The binder covered a surface of mouse testis-expressed protein 30 made mostly of loops, where nonpolar side chains and exposed backbone lie among histidines and charged residues. A 63-residue minibinder, it laid its first helix across this surface, with further contacts from the second and third.

Target sequence: MSHTEVKLKIPFGNKLLDAVCLVPNKNIAYGIILTHGASGDMNLPHLMSLASHLASHGFFCLRFTCKGLNIVHRIKAYKAVLNYLKTSGEYKLAGVFLGGRSMGSRAAASVMCHTEPDDADDFVRGLICISYPLHHPKQQHKLRDEDLFRIKDPVLFVSGSADEMCEKNLLEKVAQKMQAPSKIHWIEKANHSMAVKGRSTNDVFKEINTQILFWIQEITEMDKK

Starting binder: ELDDDQYDIILEFILDGKSEEAIRKALEEELEDEEDEEEKKEIIEEFISYFKIYRKEYEKKNQ

Co-folded model of the target and the binder:
């Protein structure tokens, strides 16, 4: 087995957040935090598939569940998880990537743009947004892009080209204006749930997971330099 | 009328193929600290009514 599964409870006010870590059996330098969208929990099939893929390549992966549908609550929970890893000392991570699907990616983006100014705080290395919900399908003039413009670390978007909440041309314009280095990988004809007519779910997951792994590896090789 | 976040929630549940029972459970969890049981129920039923309407629209669109 390339990794060990560890279940834990992360303190969050007077509540506990359910989390699962996949801990590589070899030396660990970097981790990824992943969370679900409005629908589902940390056991969403794609999040499990992605975490397993990344862990098999030597990355620490934490998935967590946050009950609730309020974005402000989700952001606070995400911050608590990040702080837990930052202060735990158990895994001695050099850095982590923040990530999530849909609402979870909005929460991750907000966490990155609200980090305190600190010259010594290089712990967060980048942001992974799966199906970032850039806009309401019927109100494409109101973009959820304010936090994105404040981010300075690298950002990867993996989005479906048929996602009604993220028009291709609009996300490309936002990415061009972002001060952060950004990359978009389009899953051709995928909707918000990453469903593609004529493609199996696992086939789509393999494409997404491959792109995320490649991008993380590019970023972590740049950190060595 | 739903705000942008409420609409996103409904659409995601629809596209993920979730049942009315699933979104109702999520709403009950979201509002578990709400002390006004009548307001809690009113909020949930309003949200469910929109979920039903938009789910029917999406099923019709995809026939």

All structures and effects on binding described here were computed, not measured. Each variant was made from the baseline, the best design up to that point, and compared with it. Mutations always refer to the binder.

## Variant 1: Y7→I

Y7, in the first helix, rested against target H136 and P137. With isoleucine there, computed binding was essentially unchanged, and the starting design remained the baseline. I7 kept the contact with H136 but not P137, suggesting that the aromatic ring added little.

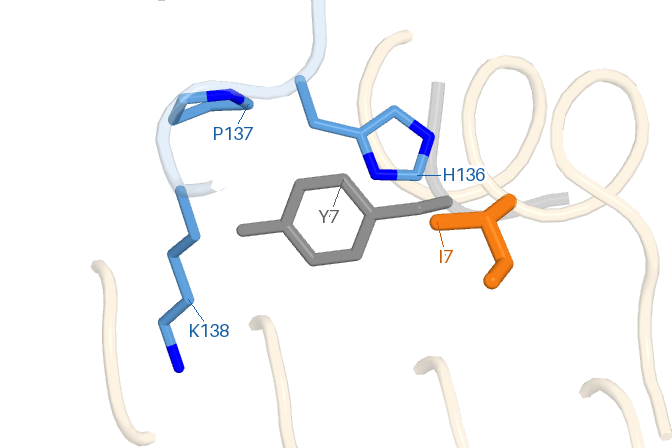
Y7→I, with the old side chain in gray, the new one in orange, and target H136, P137 and K138 in blue. These views use one predicted model apiece and draw its polar contacts as dashes; the description keeps to bonds found in a majority of the models.

## Variant 2: D8→G/L11→Y

In the first helix, D8 formed a salt bridge with target R144 and touched M165, while L11 lay against target P137 and M165. The pair was favored by the calculation and became the baseline.

Y11 spread across target H136, P137 and K138. G8 made only glancing contact, and binder D4 took over the bridge to R144. The broad tyrosine ring may suit this loop, with glycine making room nearby, but neither mutation was tested alone.

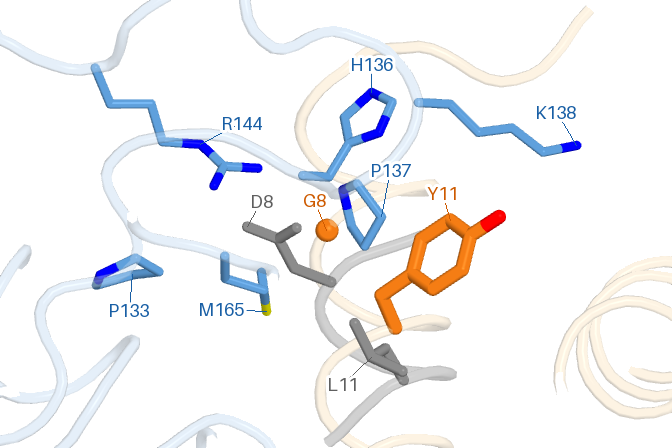
D8→G/L11→Y beside target H136, P137, K138, R144 and M165.

## Variant 3: D5→A/Y58→K

D5, in the first helix, paired with the positive charge of target R106, and Y58, in the third, hydrogen-bonded to target E164. Computed binding went down, so both mutations were dropped. A5 had no lasting contact, and binder D4 lost its hold on target R144. K58 gained a salt bridge to E164, which apparently did not make up the difference.

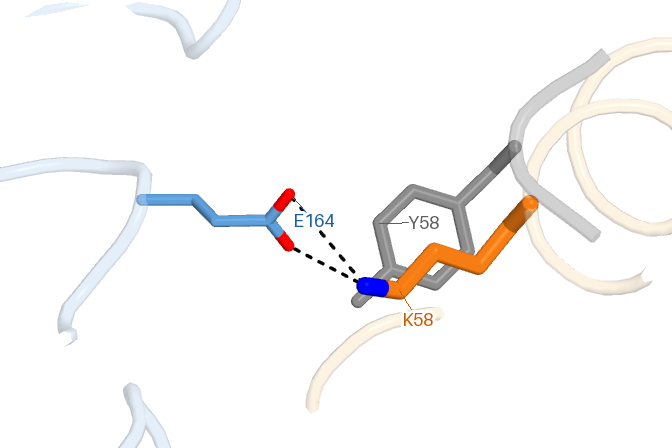
Y58→K beside target E164.

## Variant 4: F13→E/Y58→N

The ring of F13, in the first helix, sat against target A38, S39 and L69, while Y58 bonded to target E164. The result was a large predicted loss, and the variant was discarded. It could not be placed reliably on the target. Putting a charge against a mostly nonpolar patch is a plausible cause, though N58 may have contributed.

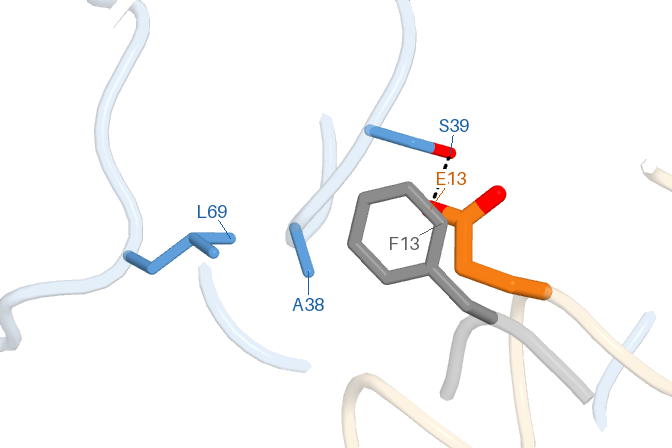
F13→E with target A38, S39 and L69.

## Variant 5: D5→Y

This time D5, the salt-bridge partner of target R106, changed alone. The variant was expected to be a weaker binder and was not kept. Y5 leaned on target L69 instead, while binder F13 lost its contact with that leucine. The tyrosine may therefore have both removed a charge pair and disturbed nearby packing.

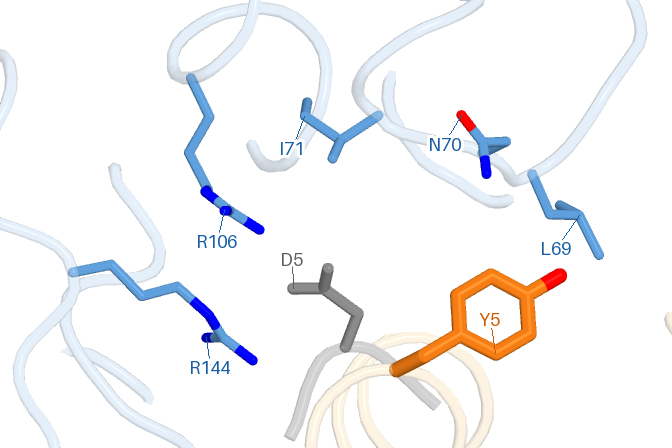
D5→Y among target L69, N70, I71, R106 and R144.

## Variant 6: Y7→Q/L15→H

Y7 touched target H136, and L15, two turns along the helix, met target E164, M165 and H192. A slight predicted gain made this the new baseline.

Q7 still touched H136, while H15 kept the leucine's partners and added target P137. Binder K61 also gained a salt bridge to E164. Histidine may fit this partly polar patch well, although its effect was not separated from that of Q7.

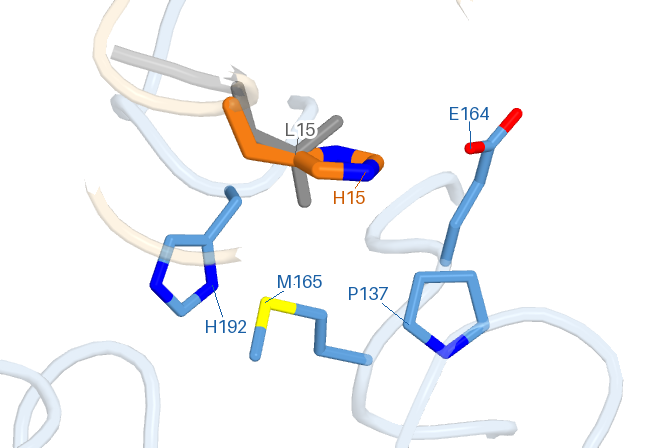
L15→H with target P137, E164, M165 and H192.

## Variant 7: D4→Q/H15→K

D4, early in the first helix, hydrogen-bonded to target H136, and H15 lay among target P137, E164, M165 and H192. The calculation strongly disfavored the pair, and the baseline stood. No dependable bound structure emerged. Both mutations made the helix more positive, which might be unwelcome near the target's arginines and lysines.

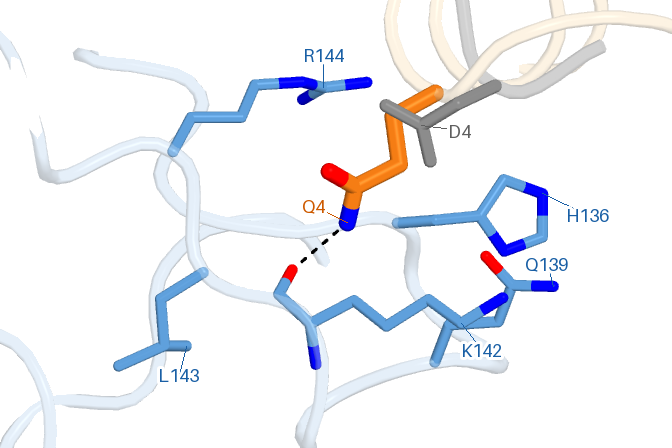
D4→Q near target H136, Q139, K142 and R144.

## Variant 8: K61→H

K61, in the third helix, formed a salt bridge with target E164 but also sat near the like charge of target K138. Histidine was computed to be about neutral and was not adopted. H61 hydrogen-bonded to K138 and gave up the bridge, so relief from repulsion may have offset the lost attraction.

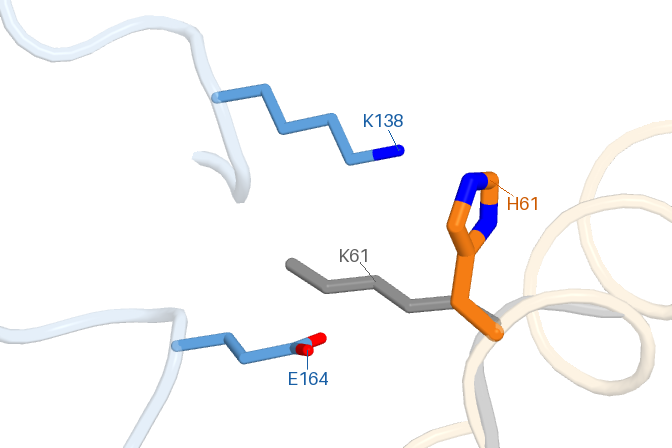
K61→H with target K138 and E164.

## Variant 9: Y11→I/E30→Y

Y11 covered target H136, P137 and M165. E30, in the second helix, touched target L69 and hydrogen-bonded to its backbone. Computed binding fell sharply, and neither mutation was retained.

I11 reached the same partners as the tyrosine, whereas Y30 left L69 for target G68 and H73. Binder D4 and Q7 also lost contacts with H136. Losing the grip on L69 could explain the drop, but so could poorer packing around H136.

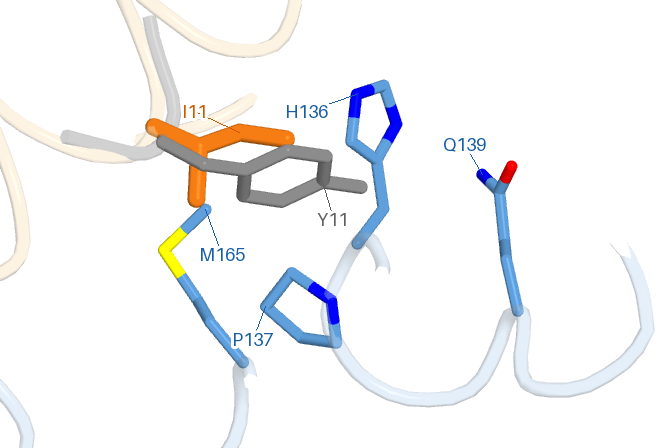
Y11→I against target H136, P137, Q139 and M165.

## Variant 10: I9→F/E30→V

Both I9, in the first helix, and E30 touched target L69, with E30 also bonding to its backbone. The calculation showed no clear preference, leaving the baseline in place. F9 reached target A38 and L69, and V30 lay against target G68 and L69 without the hydrogen bond. That bond thus seemed replaceable when nonpolar contact with L69 remained.

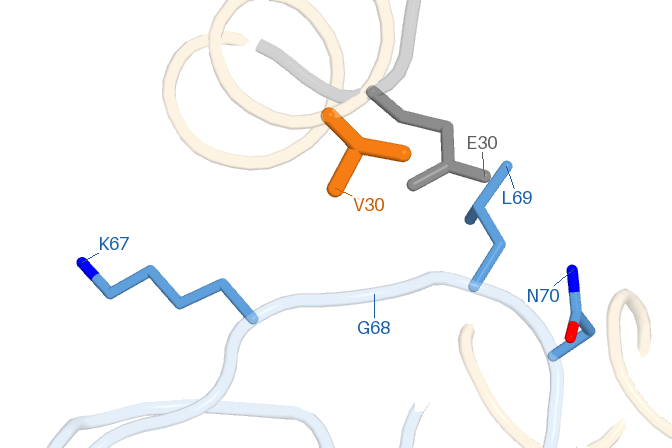
E30→V beside target K67, G68, L69 and N70.

## Variant 11: F13→G/K61→Q

F13 occupied the patch of target A38, S39 and L69, while K61 lay against target K138 and E164. This variant was expected to be a much weaker binder and was set aside. Its position on the target was too uncertain to assign contacts. Since position 61 had tolerated histidine, suspicion fell on G13, which removed the ring and could have loosened the helix.

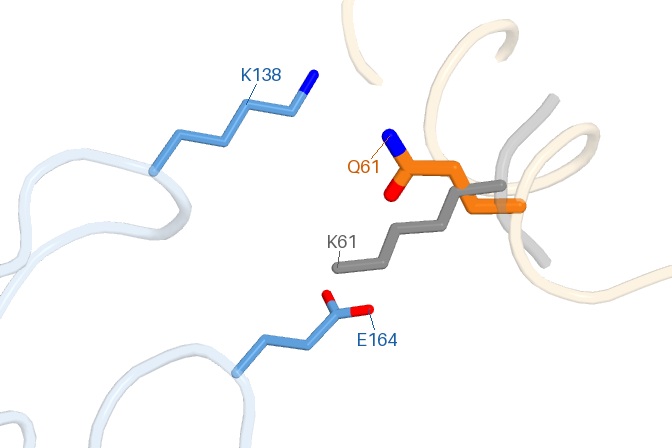
K61→Q near target K138 and E164.

## Variant 12: Q7→I/Y50→F

Q7 touched target H136, whereas Y50, in the third helix, had no consistent target partner. There was no appreciable predicted gain or loss, and the pair was not carried forward. I7 still met H136, and F50 stayed out of contact. As in the first variant, position 7 appeared tolerant of different side chains.

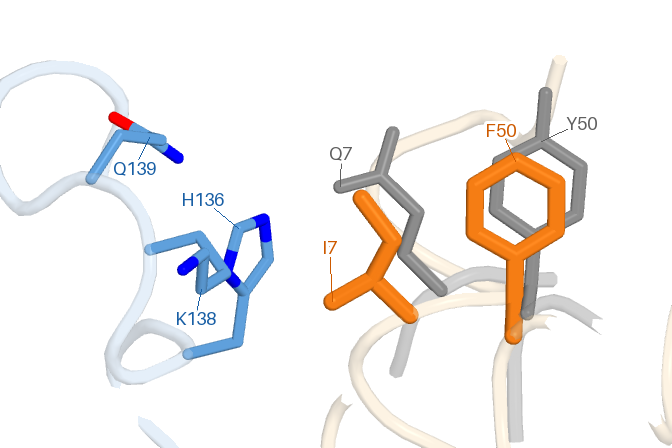
Q7→I/Y50→F, with target H136, K138 and Q139.

## Variant 13: Y11→Q/E29→M

Y11 rested on target H136, P137 and M165, and E29, in the second helix, only grazed target K67. Computed binding stayed about level, so the baseline held. Q11 kept P137 and M165, while M29 settled against K67. Either the ring at position 11 was dispensable or the methionine compensated for its removal.

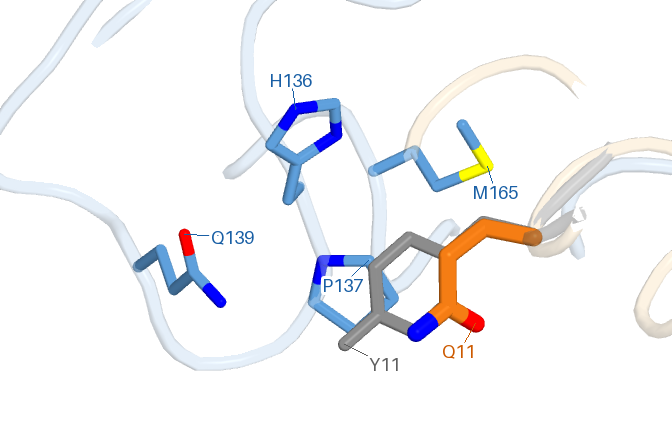
Y11→Q with target H136, P137, Q139 and M165.

## Variant 14: D4→E/D16→L

D4 bonded to target H136. At the other end of the first helix, D16 hydrogen-bonded to target S39 and formed a salt bridge with R101. The combination was computed to be highly unfavorable and was rejected.

E4 kept its charge and a backbone hydrogen bond to H136. L16 touched target S193 but could make neither of the aspartate's polar interactions. Their loss is the likelier cause, though a cost from E4 cannot be excluded.

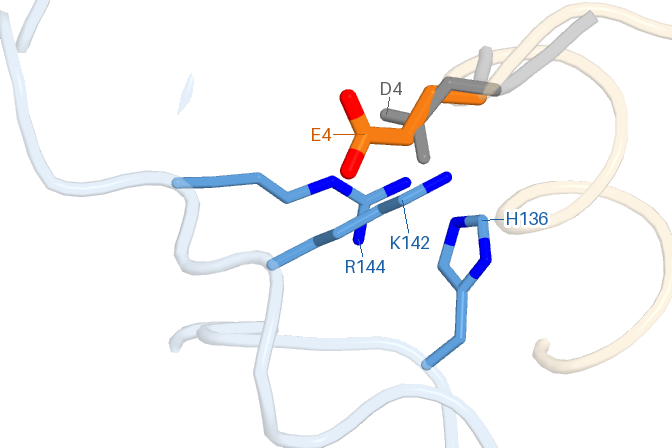
D4→E beside target H136, K142 and R144.

## Variant 15: F13→M/K61→Y

F13 contacted target A38, S39 and L69, and K61 bridged to target E164 beside K138. Computed binding dropped steeply, and the baseline was kept. The complex could not be modelled with confidence. Even a nonpolar methionine may be a poor substitute for the flat, rigid ring, although the bulky Y61 could also have interfered.

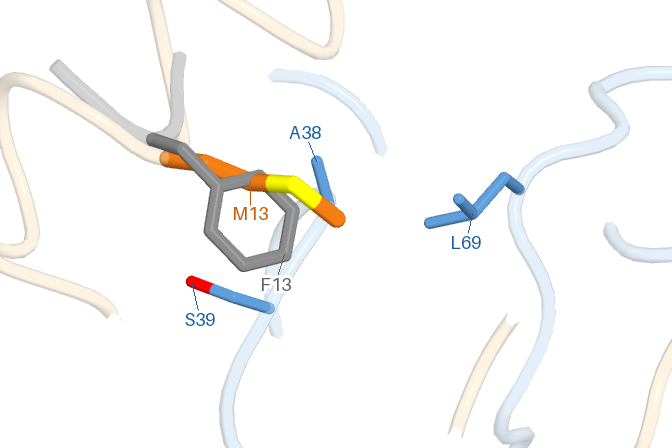
F13→M against target A38, S39 and L69.

## Variant 16: I23→F

I23, in the second helix, made no sustained contact with the target. Phenylalanine was slightly favored by the calculation and was kept. F23 had no steady partner on the target either, so direct contacts do not explain the result. Elsewhere, binder D4 regained its bridge to target R144 and binder N62 hydrogen-bonded to target E164, perhaps through a small shift in helix packing.

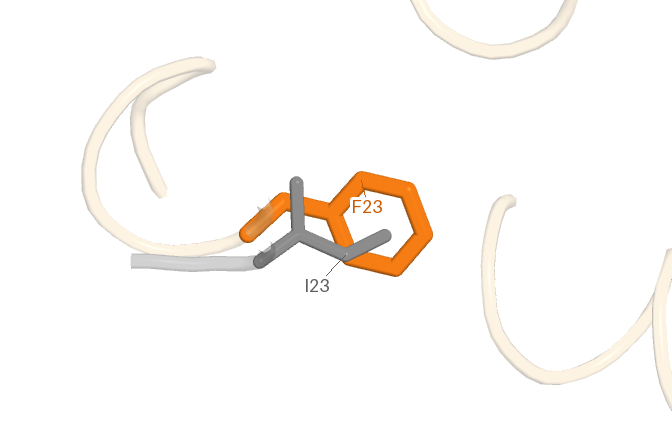
I23→F, with no target residue close enough to be drawn.

## The final design and what the target wants

The best design was variant 16, carrying Y7→Q/D8→G/L11→Y/L15→H/I23→F. It was expected to be a much stronger binder than the starting design, and its interface was modelled with confidence.

Final binder: ELDDDQQGIIYEFIHDGKSEEAFRKALEEELEDEEDEEEKKEIIEEFISYFKIYRKEYEKKNQ

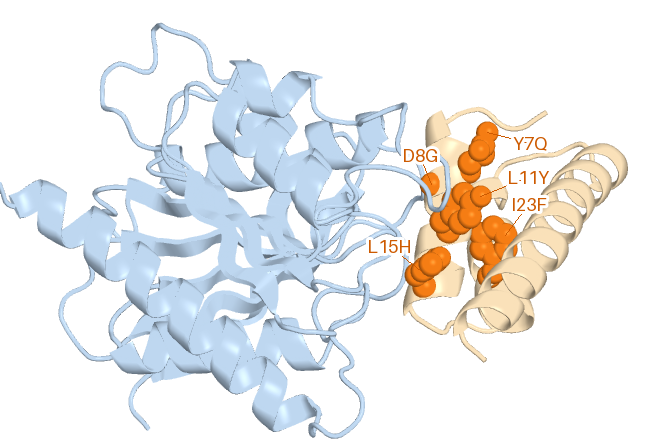
The final complex, with the target in pale blue, the binder in pale orange and side chains that differ from the start as orange spheres.

The predictions favor an interface carried by the binder's first helix. At its center they favor phenylalanine at 13 against target A38, S39 and L69, with a nonpolar neighbor at 9. Glycine at 8 with tyrosine at 11, along with histidine at 15, suited the surface around target P137 and M165.

Acidic side chains supplied the modelled polar anchors: binder D4 to target H136 and R144, D5 to target R106, and D16 to target S39 and R101. Binder E12, never varied, bonded to target S102 and the backbone of A38 and M103. From the second helix, position 30 appears to need a side chain that stays against target L69, as glutamate and valine did. Position 7 was permissive, position 61 accepted histidine, and phenylalanine at 23 gave a small predicted benefit.

The predictions argue against replacing F13 or the aspartates at 4, 5 and 16, and against lysine at 15 or the pairing of isoleucine at 11 with tyrosine at 30. Of these warnings, only the one for D5 is backed by a single mutation, and the rest are inferred from pairs.